# Mutating a nanobody against a bacterial DUF5348 domain-containing protein

This site on a bacterial DUF5348 domain-containing protein sets acidic side chains beside a largely hydrophobic strand. A binder has to cover the nonpolar surface without stranding the nearby carboxylates, which are costly to strip of water.

Target sequence: MLKEGYLFLNDGKRFAIDGYYWTCGDSIEIYDDGEWLKGRIEANNDGQYYATDGLWVIYLKEGLKVRAVD

Starting nanobody (VHH): QVQLQESGGGLVQAGESLRLSCAASGGTLSDYAMGWFRQAPGKEREFVASIMSDPNFTYAMDFVKGRFTISRDNSKNTLYLQMNSLKPEDTAVYYCAAGDPTSWRPRDSSYDYWGQGTQVTVSS

All structures here are predictions, and each verdict on binding is computed from them, not measured. Numbering is sequential along each chain, with no antibody scheme applied.

At the start, the binder's CDR3 pairs backbones with target V57 and Y59 and directs R105 and R107 at the target's acidic D32, D33 and E35. CDR2 lies across target N44, Y50, L55, V57 and Y59. Each round mutates the reference, meaning the leading design at that point.

## Round 1: S103K

S103K is predicted to be strongly beneficial and becomes the reference. The CDR3 serine only grazes target D32, V57 and I58, whereas lysine lies against D32 and I58 and forms a salt bridge with D32. Binder P106 loses contact with target W56. The longer side chain may help through its reach as well as its charge.

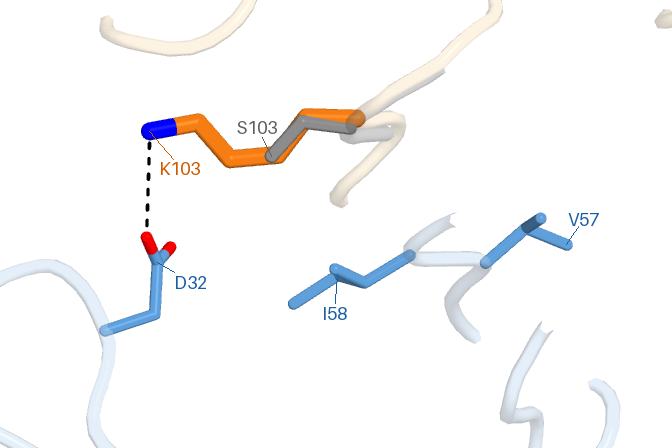
S103K near target D32, V57 and I58, with the old side chain gray, the new one orange and the target's residues blue. Throughout, dashed lines are the polar contacts of just the one model drawn; a bond that most other predictions lack is treated as absent in the text.

## Round 2: D54Y/Y59S/P101A

The calculation strongly disfavors D54Y/Y59S/P101A. In CDR2, Y54 replaces a charge clash with target D46 by a hydrogen bond, but gives up the hydrogen bond to target N44. Binder S59 hardly reaches target L55, which the tyrosine covered, and binder P55 leaves target V57. Position 101 stays marginal. Lost nonpolar contact may outweigh the electrostatic relief, though the mutations cannot be separated.

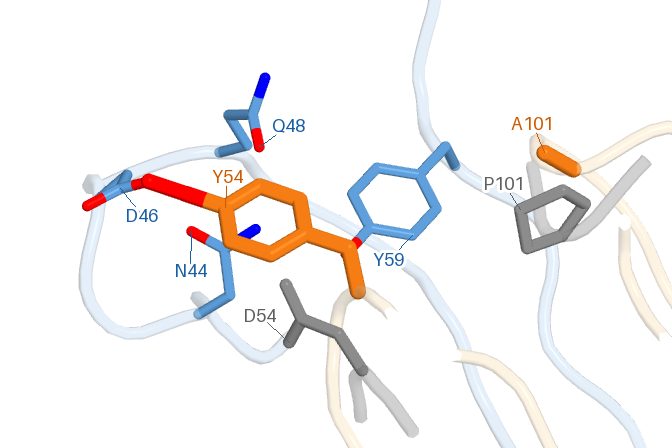
D54Y and P101A with target N44, D46, Q48 and Y59.

## Round 3: R105F

R105F is expected to be a much weaker binder. This CDR3 arginine forms salt bridges with target D32 and E35 while resting against target L37 and W56. Phenylalanine could offer only the nonpolar part of that role. The mutant cannot be placed reliably on the target, so its contacts are unknown.

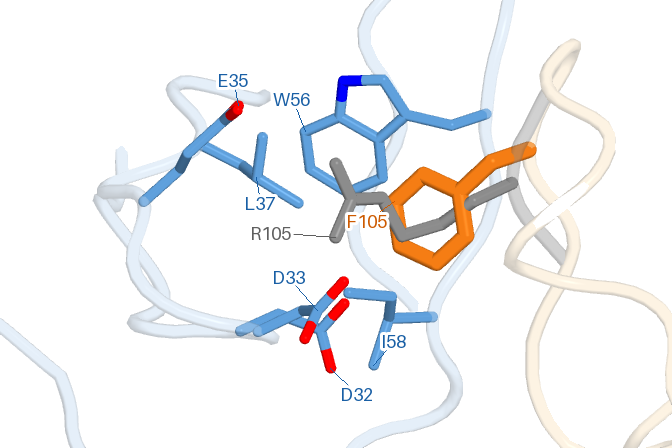
R105F with target D32, D33, E35, L37, W56 and I58.

## Round 4: W104L

W104L is favored by the calculation and joins S103K in the reference. Leucine keeps the backbone hydrogen bonding to target V57 but gives up tryptophan's contacts with target L55 and W56. Binder R105 also loses a hydrogen bond to the backbone of target D32. These losses do not explain the gain; leucine may simply fit the paired backbones more easily.

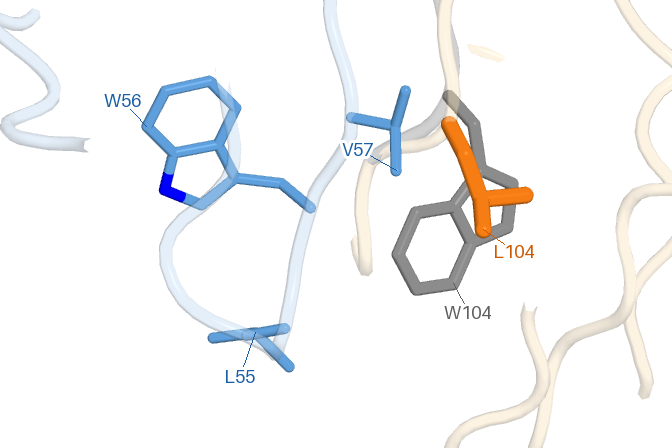
W104L beside target L55, W56 and V57.

## Round 5: P106L

A deleterious effect is predicted for P106L. The CDR3 proline sits against target L55, which leucine only brushes. CDR2 contacts rearrange too: binder D54 leaves target N44, while binder M52 and F57 pick up target Y59 and Y50, respectively. Proline's rigid ring may help hold the loop in shape.

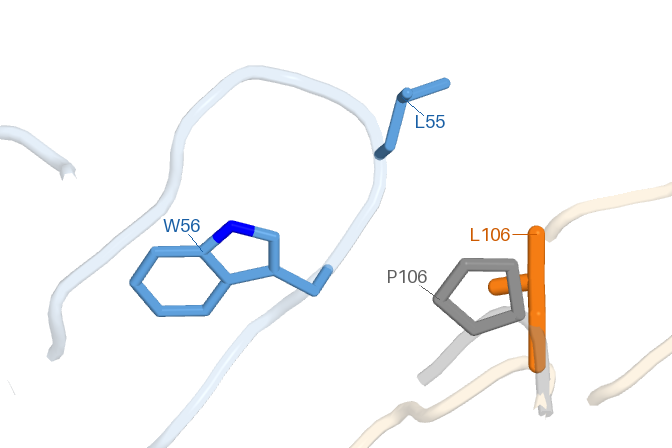
P106L beside target L55 and W56.

## Round 6: R107G

R107G is predicted to be strongly deleterious. Glycine erases this CDR3 position's salt bridges to target D33 and E35 and makes no lasting contact. Binder D54 also loses its backbone hydrogen bond with target Y59. The acidic patch appears to need a positive partner here, although glycine's flexibility could add to the cost.

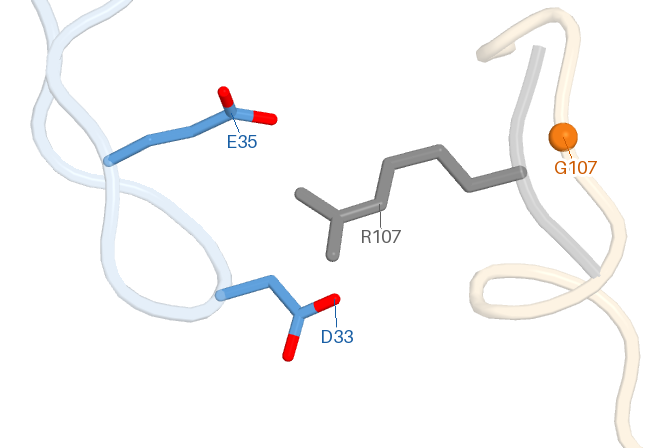
R107G with target D33 and E35.

## Round 7: P55S/P106S/R107L

P55S/P106S/R107L is expected to bind far more weakly. Binder P55 normally nestles among target Y50, V57 and Y59, and binder P106 meets target L55; neither serine holds any contact. L107 only skims target E35 and cannot form salt bridges. Nonpolar contact, loop rigidity and charge are removed together, so their shares are unknown.

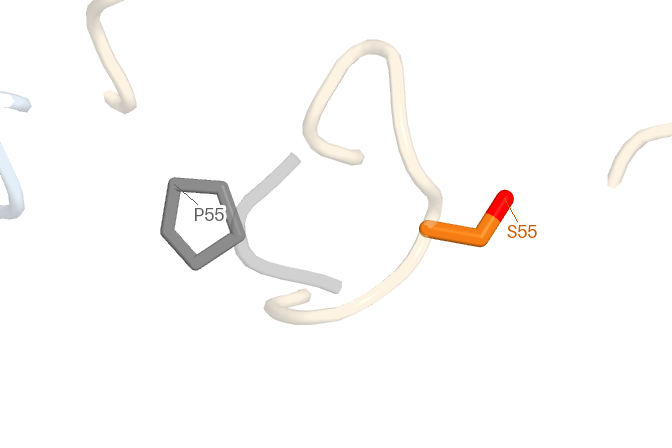
P55S, with the old binder overlaid on the new pose and no target residue near enough to draw.

## Round 8: R105H

The calculation disfavors R105H. Histidine retains the contacts with target L37 and W56 but loses the salt bridges to target D32 and E35, as suits a shorter, mostly neutral side chain. Binder R107 gains a salt bridge to D32, which may soften the loss. Covering the hydrophobic residues alone does not seem sufficient.

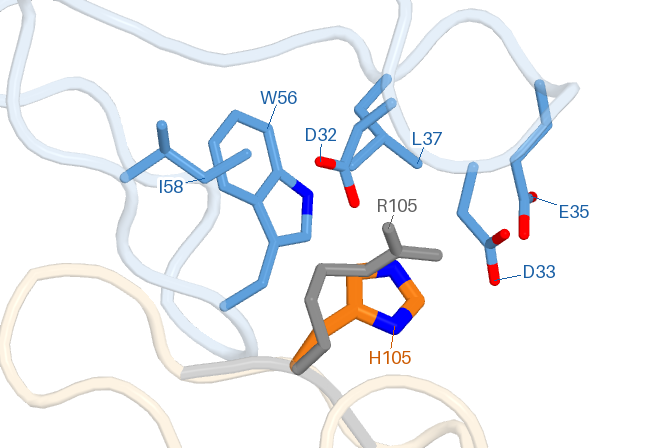
R105H with target D32, D33, E35, L37, W56 and I58.

## Round 9: K103I

K103I is predicted to be neutral, and the reference keeps lysine. Isoleucine loses the salt bridge to target D32 and only lightly meets target V57 and I58. The contacts do not explain the tie, but it suggests that the gain in round 1 does not require a charge. Bulk or isoleucine's preference for an extended backbone may compensate.

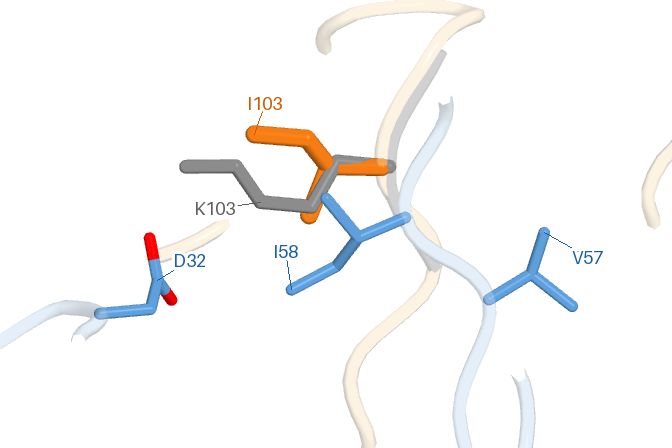
K103I near target D32, V57 and I58.

## Round 10: K103L/R107K/S109G

Weaker binding is expected for K103L/R107K/S109G. Binder L103 stays against target I58 but lets go of target D32, while K107 preserves the salt bridges to target D33 and E35. Glycine removes the hydrogen bond from CDR3 S109 to target D33. Since position 103 can tolerate losing its charge, S109G is a plausible contributor, though it is not isolated here.

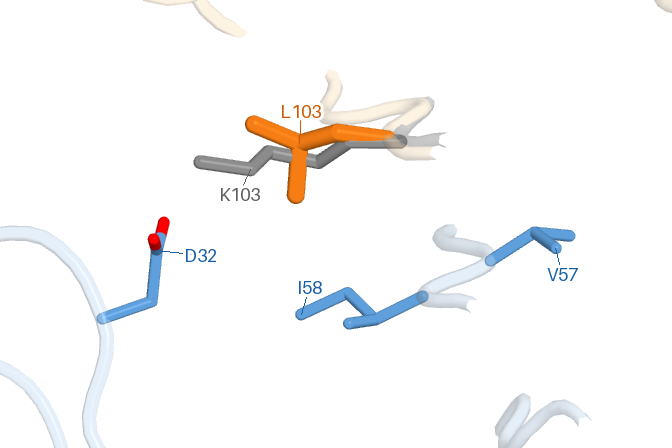
K103L near target D32, V57 and I58.

## Round 11: D54T/Y59W/R105K

D54T/Y59W/R105K is strongly disfavored by the calculation. Binder T54 sheds both the repulsion from target D46 and the hydrogen bond to target N44, while binder W59 still covers target L55. K105 keeps its position's salt bridges but misses target W56, and binder R107 loses its salt bridge to target D33. Preserving positive charge evidently does not guarantee the same network of contacts.

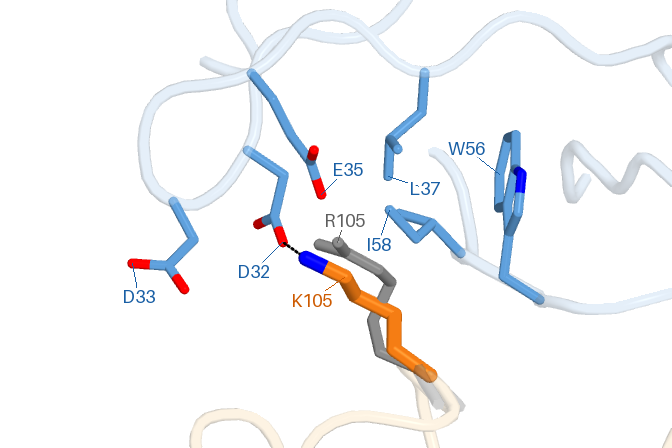
R105K with target D32, D33, E35, L37, W56 and I58.

## Round 12: P55W

P55W is predicted to be deleterious. Tryptophan finds no stable contact where the CDR2 proline meets target Y50, V57 and Y59. Binder M52 and F57 take up some of that aromatic surface, but binder D54 leaves target N44. Since serine also fails to engage here, the spot probably suits proline's compact, nonpolar ring.

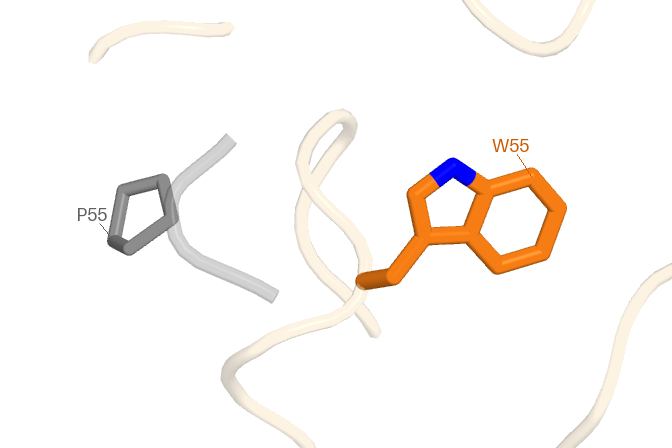
P55W, with the old binder overlaid on the new pose and no target residue in drawing range.

## Round 13: L104F

The prediction for L104F is strongly deleterious. Backbone pairing with target V57 persists, but phenylalanine adds no contact of its own, and binder D54 separates from target N44. As tryptophan also trails leucine, an aromatic ring may fit this position poorly, though the local contacts do not show why.

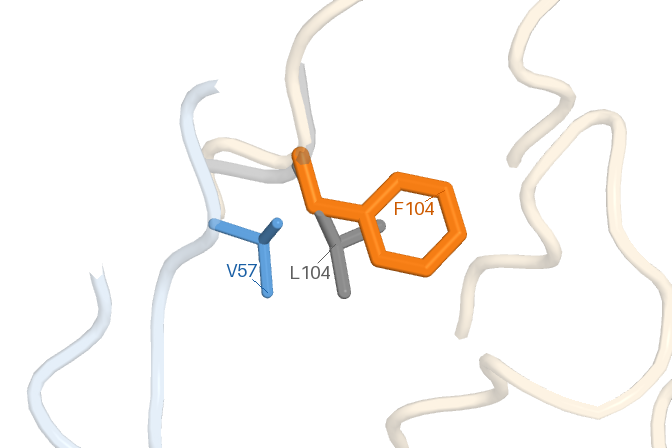
L104F beside target V57.

## Round 14: S109G

S109G on its own is expected to be a much weaker binder. The hydrogen bond to target D33 disappears and the nanobody shifts on the target, with binder D54 losing its backbone hydrogen bond with target Y59. The small hydroxyl may help fix CDR3 against the acidic loop, which would also fit round 10.

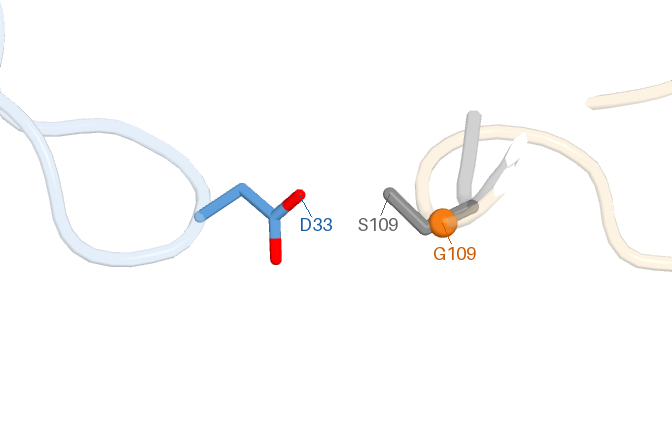
S109G beside target D33.

## Round 15: A33V/D100S/R107K

A33V/D100S/R107K is predicted to be beneficial, and all three mutations enter the reference. K107 keeps the salt bridges to target D33 and E35 and adds a hydrogen bond to the D33 backbone. Binder positions 33 (CDR1) and 100 (CDR3) make no persistent target contact before or after. They could act through loop shape or, for D100S, by removing negative charge from a binder facing an acidic site. No single mutation can be credited.

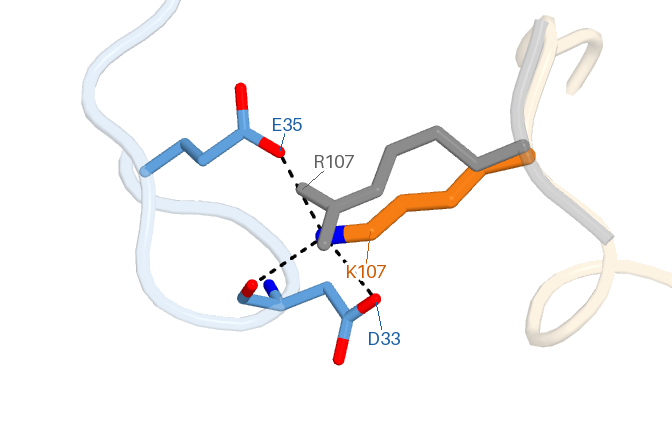
R107K with target D33 and E35.

## Round 16: D54Y/Y59E/S109H

The calculation comes out against D54Y/Y59E/S109H, predicting a deleterious effect. Binder Y54 contacts target Q48 in place of N44 and Y59. Binder E59 abandons target L55, which binder M61 and F63 now reach, and binder P55 loses target Y50 and V57. H109 maintains the hydrogen bond to target D33, so the disturbed CDR2 is the likelier cause.

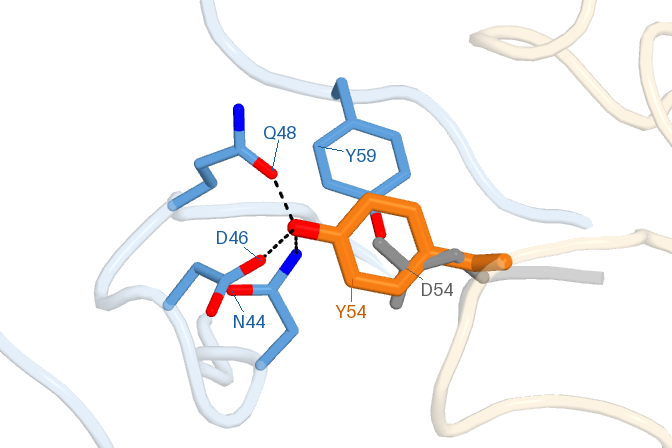
D54Y with target N44, D46, Q48 and Y59.

## Round 17: R105K

R105K alone is expected to bind much more weakly. No trustworthy binding arrangement emerges, even though the charge is conserved. With the phenylalanine and histidine results, this suggests that the site needs arginine's long reach and flat guanidinium to engage target D32 and E35 while lying against target L37 and W56.

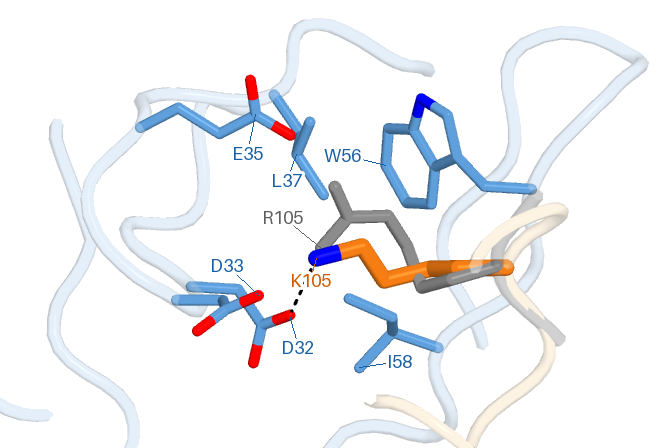
R105K amid target D32, D33, E35, L37, W56 and I58.

## Round 18: L104A

L104A is strongly disfavored by the calculation. Alanine still pairs with the backbone of target V57, but in CDR2, D54, P55 and F57 lose contact with target N44, V57 and G54, respectively. Leucine may support the arrangement of the loops, with alanine too small and the aromatics too bulky.

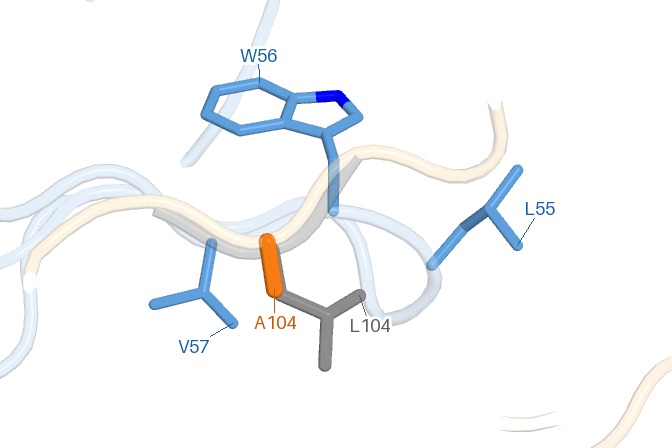
L104A beside target L55, W56 and V57.

## Round 19: P101N/K103R/L104W

P101N/K103R/L104W is predicted to be strongly deleterious. Binder N101 remains peripheral to target Y59, and R103 keeps the salt bridge to target D32. W104 regains target L55 and W56, yet binder D54 loses target N44. The result agrees with round 4, though the other mutations may share responsibility.

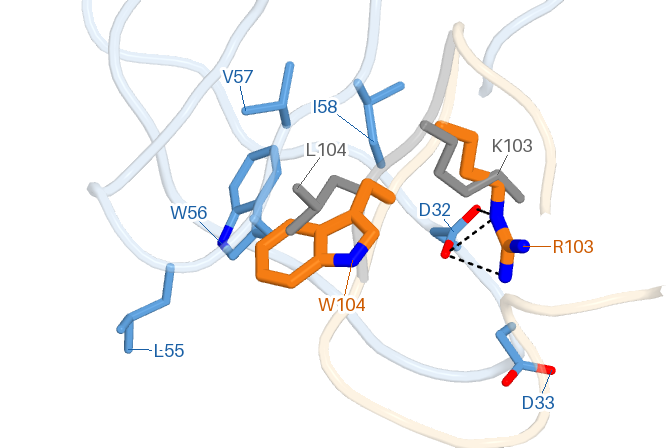
K103R and L104W with target D32, D33, L55, W56, V57 and I58.

## The design carrying A33V/D100S/S103K/W104L/R107K

The reference from round 15 is the best design overall. It is expected to be a much stronger binder than the starting nanobody, and its interface is modelled with confidence.

Final sequence: QVQLQESGGGLVQAGESLRLSCAASGGTLSDYVMGWFRQAPGKEREFVASIMSDPNFTYAMDFVKGRFTISRDNSKNTLYLQMNSLKPEDTAVYYCAAGSPTKLRPKDSSYDYWGQGTQVTVSS

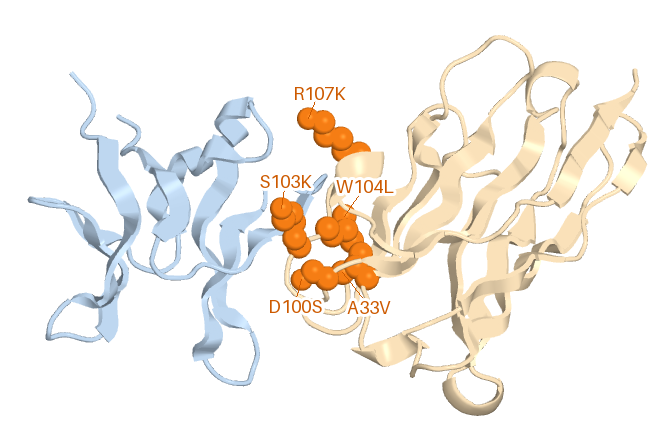
The final complex, with the target pale blue, the binder pale orange and the side chains that differ from the start as orange spheres.

## What this target wants from a binder

At the target's acidic D32, D33 and E35, the predictions favor arginine specifically at binder position 105, lysine or arginine at 107, and a hydrogen-bond donor such as serine at 109. Position 103 does equally well with lysine or isoleucine.

Along the target's hydrophobic strand, the favored designs pair the backbones of binder T102 and L104 with target Y59 and V57. Leucine is the preferred side chain at 104 among those tried. Binder P55 and P106 supply compact nonpolar contacts, with binder M52, F57 and Y59 covering the surface around target L55 and V57. Binder D54 hydrogen-bonds to target N44 and is retained despite nearby target D46, although its replacements are only tested in combination.

The calculation argues against replacing R105, putting glycine at 107 or 109, placing alanine or an aromatic at 104, and exchanging P55 or P106 for larger hydrophobic residues. Neither extra contact nor conserved charge is enough to make a mutation favorable in these predictions.